# A nanobody interface with an ArsR family regulator

Target, an ArsR family transcriptional regulator from Candidatus Lokiarchaeota archaeon: MKKSCFLNYIDDIEKDTTSERFLSKYKEILANLENNPEIEKDLKIYIALSNKIRFLIFKLIEIHPMCTCALAKIFGKNDATITHHLKKLDNAGLISGKKQGYYTIYYSNKALIDQLASY

Starting nanobody: QVQLQESGGGLVQAGGSLRLSCAASGSTSGINLMGWYRQAPGKEREFVAGITSSGTTLYADSVKGRFTISRDNDTVYLQMNSLKPEDTAVYYCAAAEYLPEIEYSGSGYWGQGTQVTVSS

The site combined a hydrophobic helix face (target Leu112, Ile113 and Leu116), neighbouring strands (Ser96, Lys98 and Tyr107) and a loop (His64 and Pro65). Nanobody framework and CDR residues covered the helix, CDR1 and CDR2 met the strands, and CDR3 reached the loop.

All structures and shifts in binding came from computation, not experiment. Numbering is sequential along each chain, and each round's swaps were made in the incumbent, the best nanobody so far.

## The CDRs around the target's helix face

Round 1 swapped Gly30 to Met and Tyr104 to Asn, and was expected to reduce affinity sharply. Gly30 had only grazed target Lys98, whereas Tyr104 had hydrogen-bonded to the backbone of target Ile61 and Ser108 and rested against Pro65, Ala111 and Leu112. The variant could not be placed reliably, and neither swap could be blamed alone.

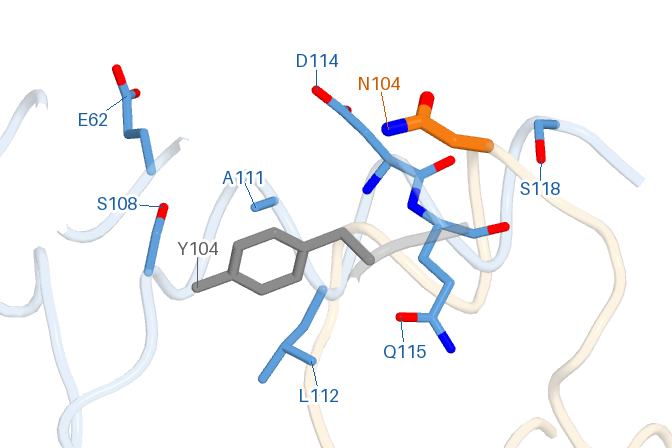
Tyr104 to Asn on the earlier pose near target Ser108, Ala111 and Leu112, with the old side chain gray, the new one orange and target residues blue. These views use one predicted model apiece and draw its polar contacts as dashes; the discussion ignores those that don't recur across predictions.

In round 2, Ile31 to Leu and Ala96 to Gly brought a large drop in predicted affinity. The Ile31 backbone had bonded to target Lys98, and Ala96 had touched target Leu116. Losing the alanine methyl may have loosened the hydrophobic contact, but no dependable pose emerged to show this.

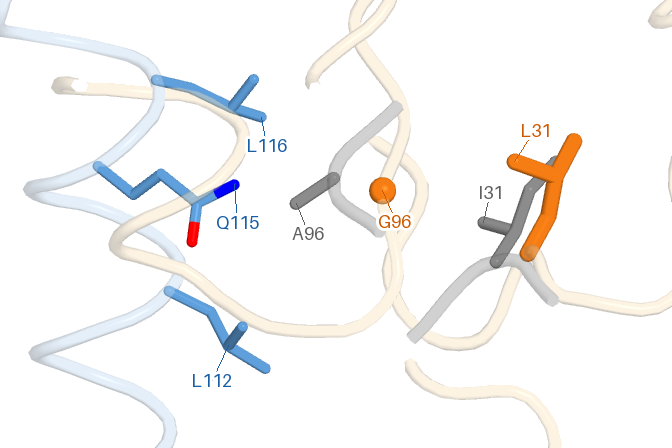
Ala96 to Gly and Ile31 to Leu on the earlier pose, with target Leu112, Gln115 and Leu116.

Gly106 to His, in round 3, was expected to reduce affinity. This CDR3 glycine had made a backbone hydrogen bond to target Gln115. The variant's placement was uncertain, though a polar ring may have suited the nearby hydrophobic surface poorly.

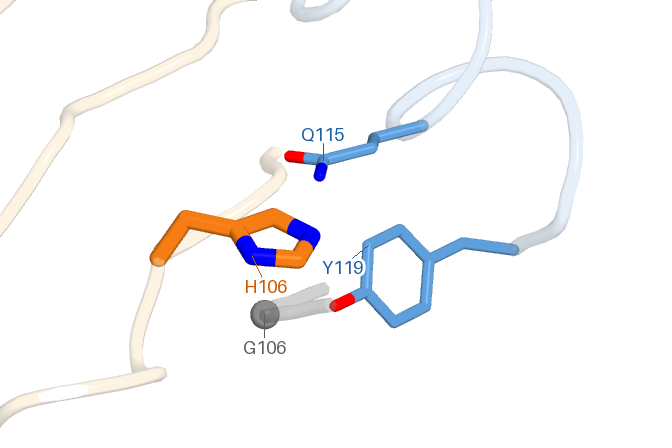
Gly106 to His, with target Gln115 and Tyr119.

Round 4 paired Leu33 to Gly with Leu58 to Phe, and predicted affinity fell steeply. Both leucines had lain against target Ile113, with Leu33 also meeting target Leu112 and Leu58 meeting target Asn109. Glycine could have left a cavity and phenylalanine could have crowded the helix, but there was no trustworthy pose to judge from.

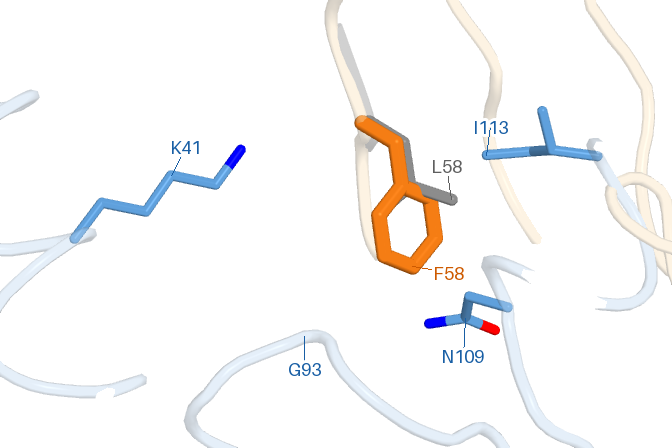
Leu58 to Phe on the earlier pose, with target Asn109 and Ile113.

Swapping Ser107 to Gly in round 5 left expected affinity essentially unchanged. Either residue only skimmed target Gln115, suggesting that the hydroxyl contributed little, although contacts with target Tyr107 rearranged elsewhere. The starting design remained the incumbent.

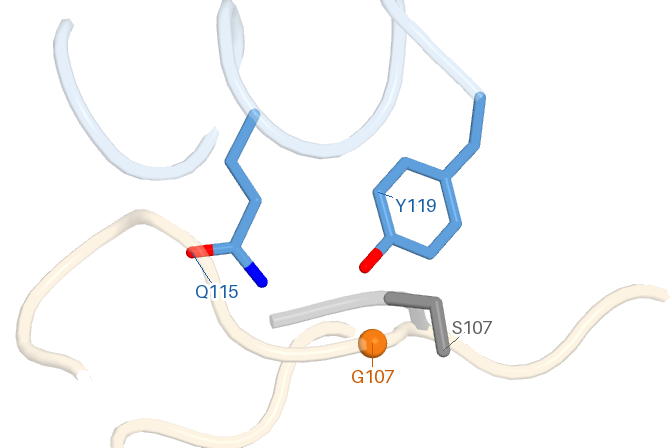
Ser107 to Gly, with target Gln115 and Tyr119.

## The CDR2 and CDR3 flanks

Round 6 combined Thr56 to His with Glu103 to Asp and was expected to enhance affinity, so both swaps were carried forward. In CDR2, Thr56 had scarcely reached the target. His56 hydrogen-bonded to the side chain and backbone of target Asp90 and lay against Gly93. In CDR3, Asp103 kept the glutamate's bond to target His64. The histidine's longer polar reach was a plausible source of the gain, but this round did not separate the swaps.

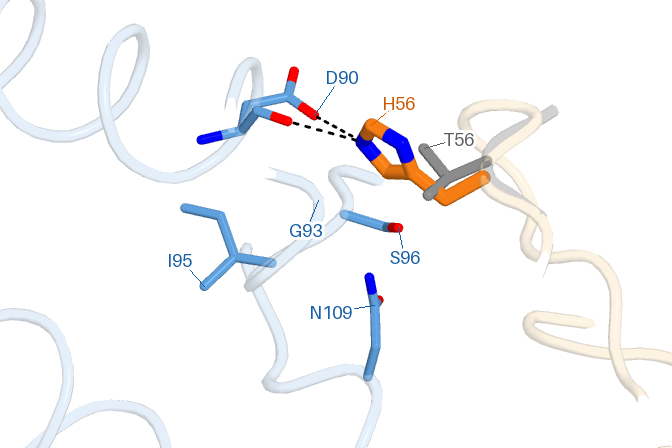
Thr56 to His, with target Asp90, Gly93 and Ile95.

Tyr104 to Arg and Ser107 to Ala followed in round 7 and were expected to reduce affinity. Arginine only brushed target Ile63 and Gln115, giving up the tyrosine's broad packing and its bonds to the target backbone. Ala107 stayed peripheral, so the lost ring seemed the likelier cause, though it was not tested alone here.

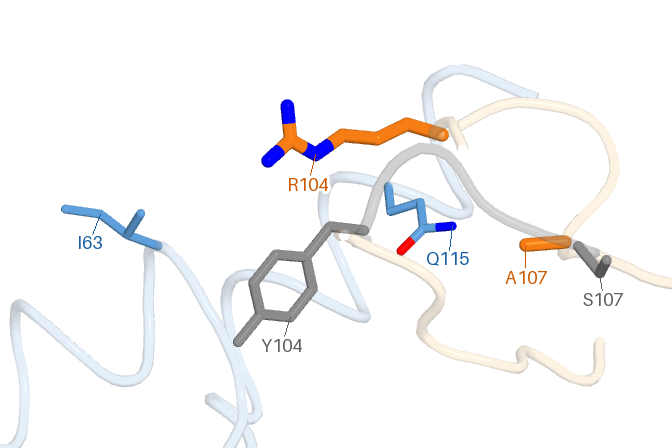
Tyr104 to Arg and Ser107 to Ala near target Ile63 and Gln115, with the old binder laid onto the new pose.

Round 8 swapped Gly106 to Leu, which was expected to enhance affinity greatly and gave a new incumbent. The glycine backbone had by then been bonding to target Tyr119. Leucine instead settled against target Leu112, Gln115 and Leu116. Given the histidine result, the gain probably came from aliphatic cover of the helix rather than bulk alone. Nearby, binder Asp103 lost its bond to target His64, and binder Tyr104 its bond to target Ile61.

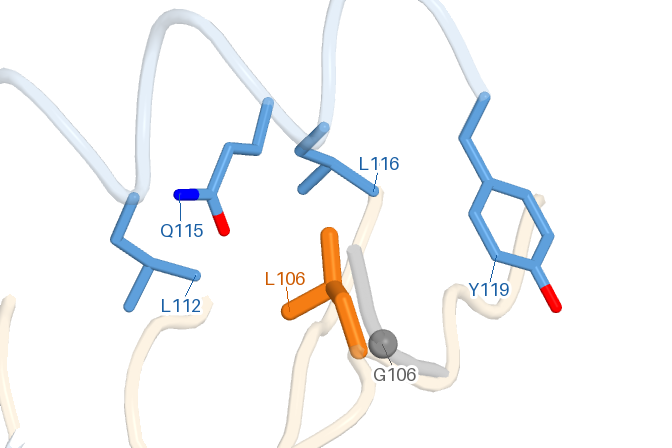
Gly106 to Leu, with target Leu112, Gln115, Leu116 and Tyr119.

## The target's strands and adjoining loops

With Ser53 to Leu in round 9, predicted affinity declined. This CDR2 serine had hydrogen-bonded to target Tyr107 and the Gly97 backbone, while leucine kept only the contact with target Lys98. Binder Ser54 also lost its hold on that strand, suggesting that a small polar residue fitted better here.

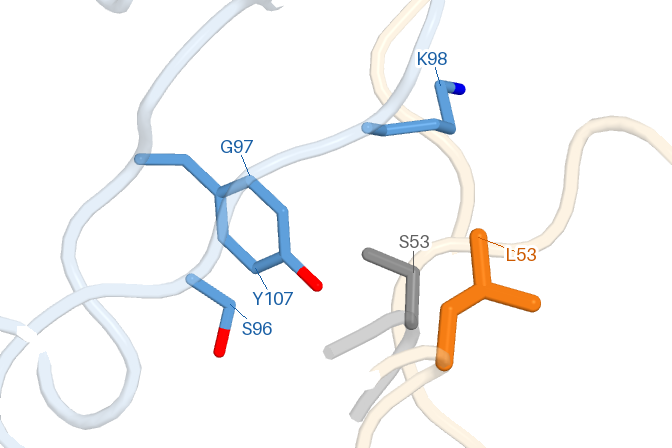
Ser53 to Leu, with target Gly97, Lys98 and Tyr107.

Round 10 took Tyr104 to Gly, with no appreciable change in expected affinity, and the incumbent stayed. The ring had been lying against target His64, Pro65 and Ile105, contacts that glycine largely gave up. Tyr104 had already left its earlier partners after Leu106 arrived, which may explain why it was dispensable in this background.

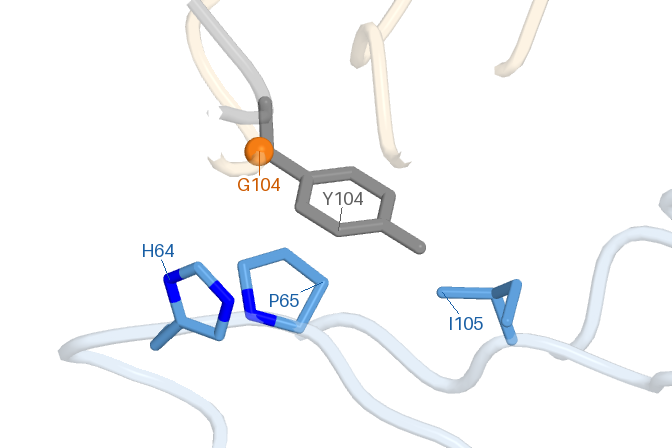
Tyr104 to Gly, with target His64, Pro65 and Ile105.

Gly30 to Ser, in round 11, was predicted to be about neutral and was not kept. Both residues made only glancing contact with target Lys98, so the added hydroxyl apparently found no useful partner.

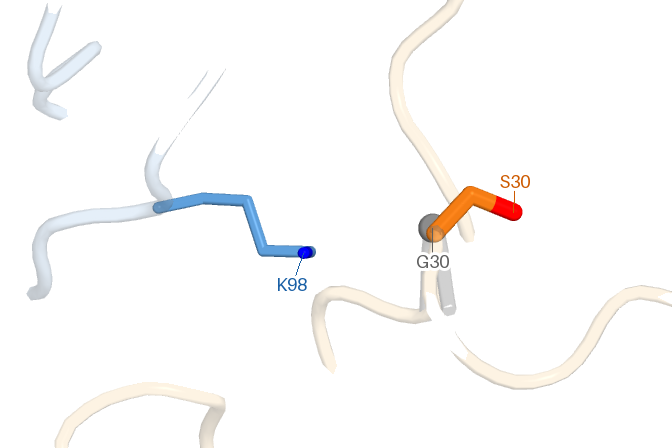
Gly30 to Ser, with target Lys98.

In round 12, Ser107 to Asn left expected affinity about level, and serine was retained. Like serine, asparagine hardly reached target Tyr119, consistent with a position at the margin of the interface.

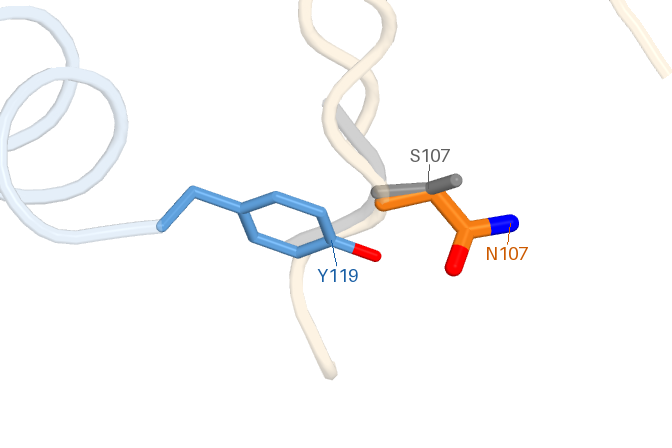
Ser107 to Asn, with target Tyr119.

## Around target Asp90, Tyr119 and His64

Round 13 joined Ser54 to Asp with Leu58 to Gly and was expected to reduce affinity substantially. Ser54 had bonded to the backbone of target Gly97. Aspartate bonded to target Ser96 instead, but brought its negative charge close to target Asp90. Gly58 surrendered the packing against target Asn109 and Ile113, and the nanobody shifted. Repulsion, lost packing or both could have been responsible.

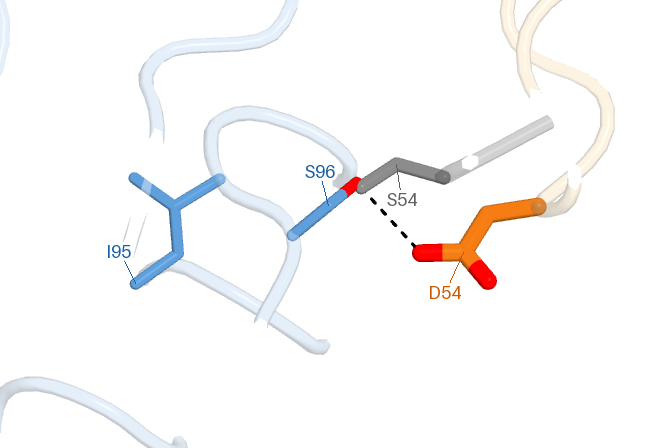
Ser54 to Asp near target Ile95 and Ser96, with the old binder laid onto the new pose.

For His56 to Tyr in round 14, a large loss of affinity was predicted. Tyrosine abandoned the hydrogen bonds to target Asp90 and Ile95 and lay against target Asn109, Lys110 and Ile113 in a displaced pose. The longer side chain probably could not reproduce the histidine's bonding geometry.

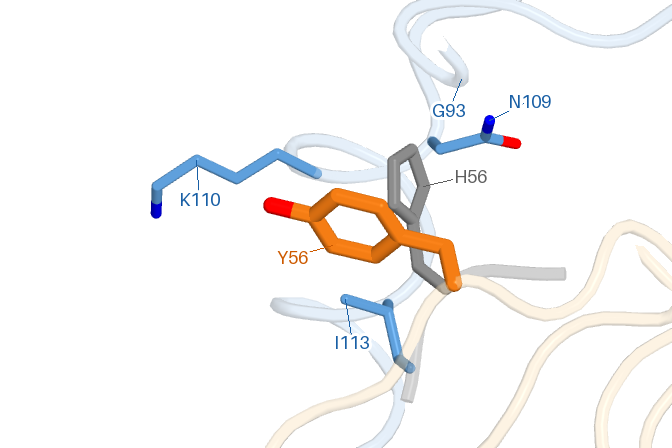
His56 to Tyr near target Asn109, Lys110 and Ile113, with the old binder laid onto the new pose.

Round 15 swapped Gly108 to Leu, and expected affinity dropped markedly. A backbone hydrogen bond to target Tyr119 gave way to packing against that residue. The nanobody moved, and its framework Tyr37 lost a bond to the backbone of target Ile113. This part of CDR3 may have needed glycine's small size or flexibility.

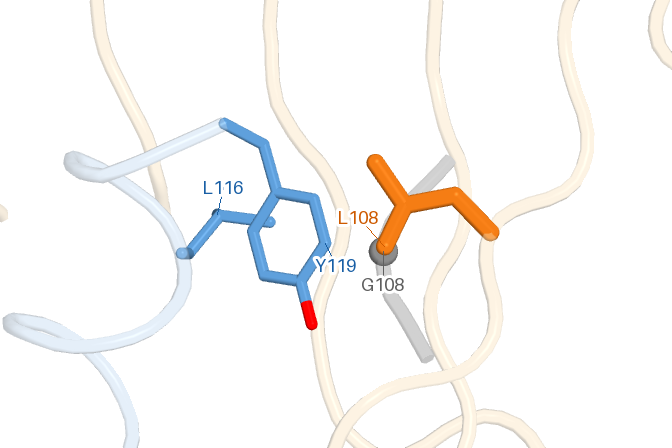
Gly108 to Leu, with target Leu116 and Tyr119.

Asp103 to Asn, in round 16, was expected to reduce affinity severely. Both residues made only faint contact around target His64, yet the pose shifted and CDR1 lost bonds to target Lys98 and Tyr107. The swap removed a negative charge, but the local contacts did not explain so large an effect.

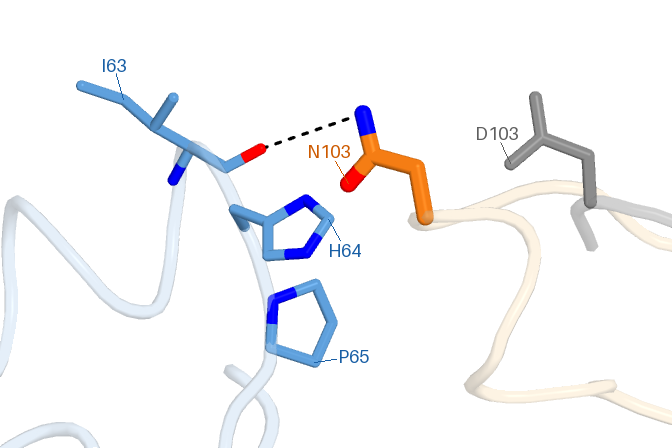
Asp103 to Asn near target Ile63, His64 and Pro65, with the old binder laid onto the new pose.

## The whole interface

The best design was the incumbent from round 8, carrying Thr56 to His, Glu103 to Asp and Gly106 to Leu: QVQLQESGGGLVQAGGSLRLSCAASGSTSGINLMGWYRQAPGKEREFVAGITSSGHTLYADSVKGRFTISRDNDTVYLQMNSLKPEDTAVYYCAAAEYLPEIDYSLSGYWGQGTQVTVSS

It was expected to bind far better than the starting nanobody, and its interface was modelled with moderate confidence.

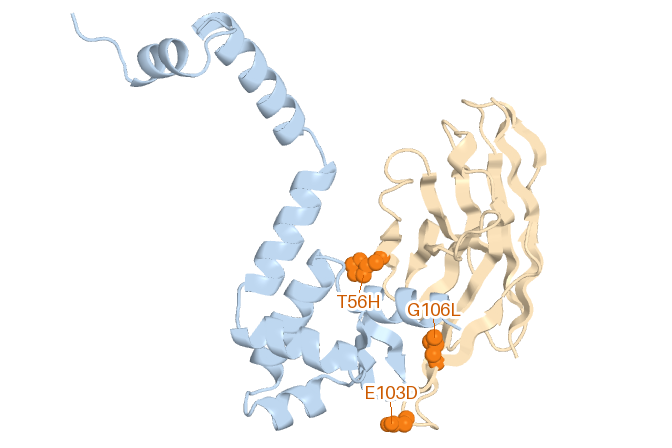
The final complex, with the target pale blue, the binder pale orange and side chains that differ from the start as orange spheres.

The predictions favored hydrophobic cover over target Leu112, Ile113 and Leu116. Binder Leu106 gave the clearest gain there, alongside Leu33, Leu58, Ala96 and the untested framework aromatics Tyr37, Phe47 and Trp110. Around target Asp90 and the strands, they favored well-fitted hydrogen bonding from binder His56 and Ser53, and possibly Ser54. In CDR3 they favored glycine at 108 and, for unclear reasons, aspartate over asparagine at 103. Binder positions 30 and 107 tolerated small substitutions, and 104 could lose its ring once Leu106 was present.

The choices to avoid, by these predictions, were histidine at binder position 106, leucine at 53 or 108, and tyrosine at 56. Paired swaps also argued, less directly, against trimming helix-facing hydrophobic residues to glycine or placing an acid beside target Asp90.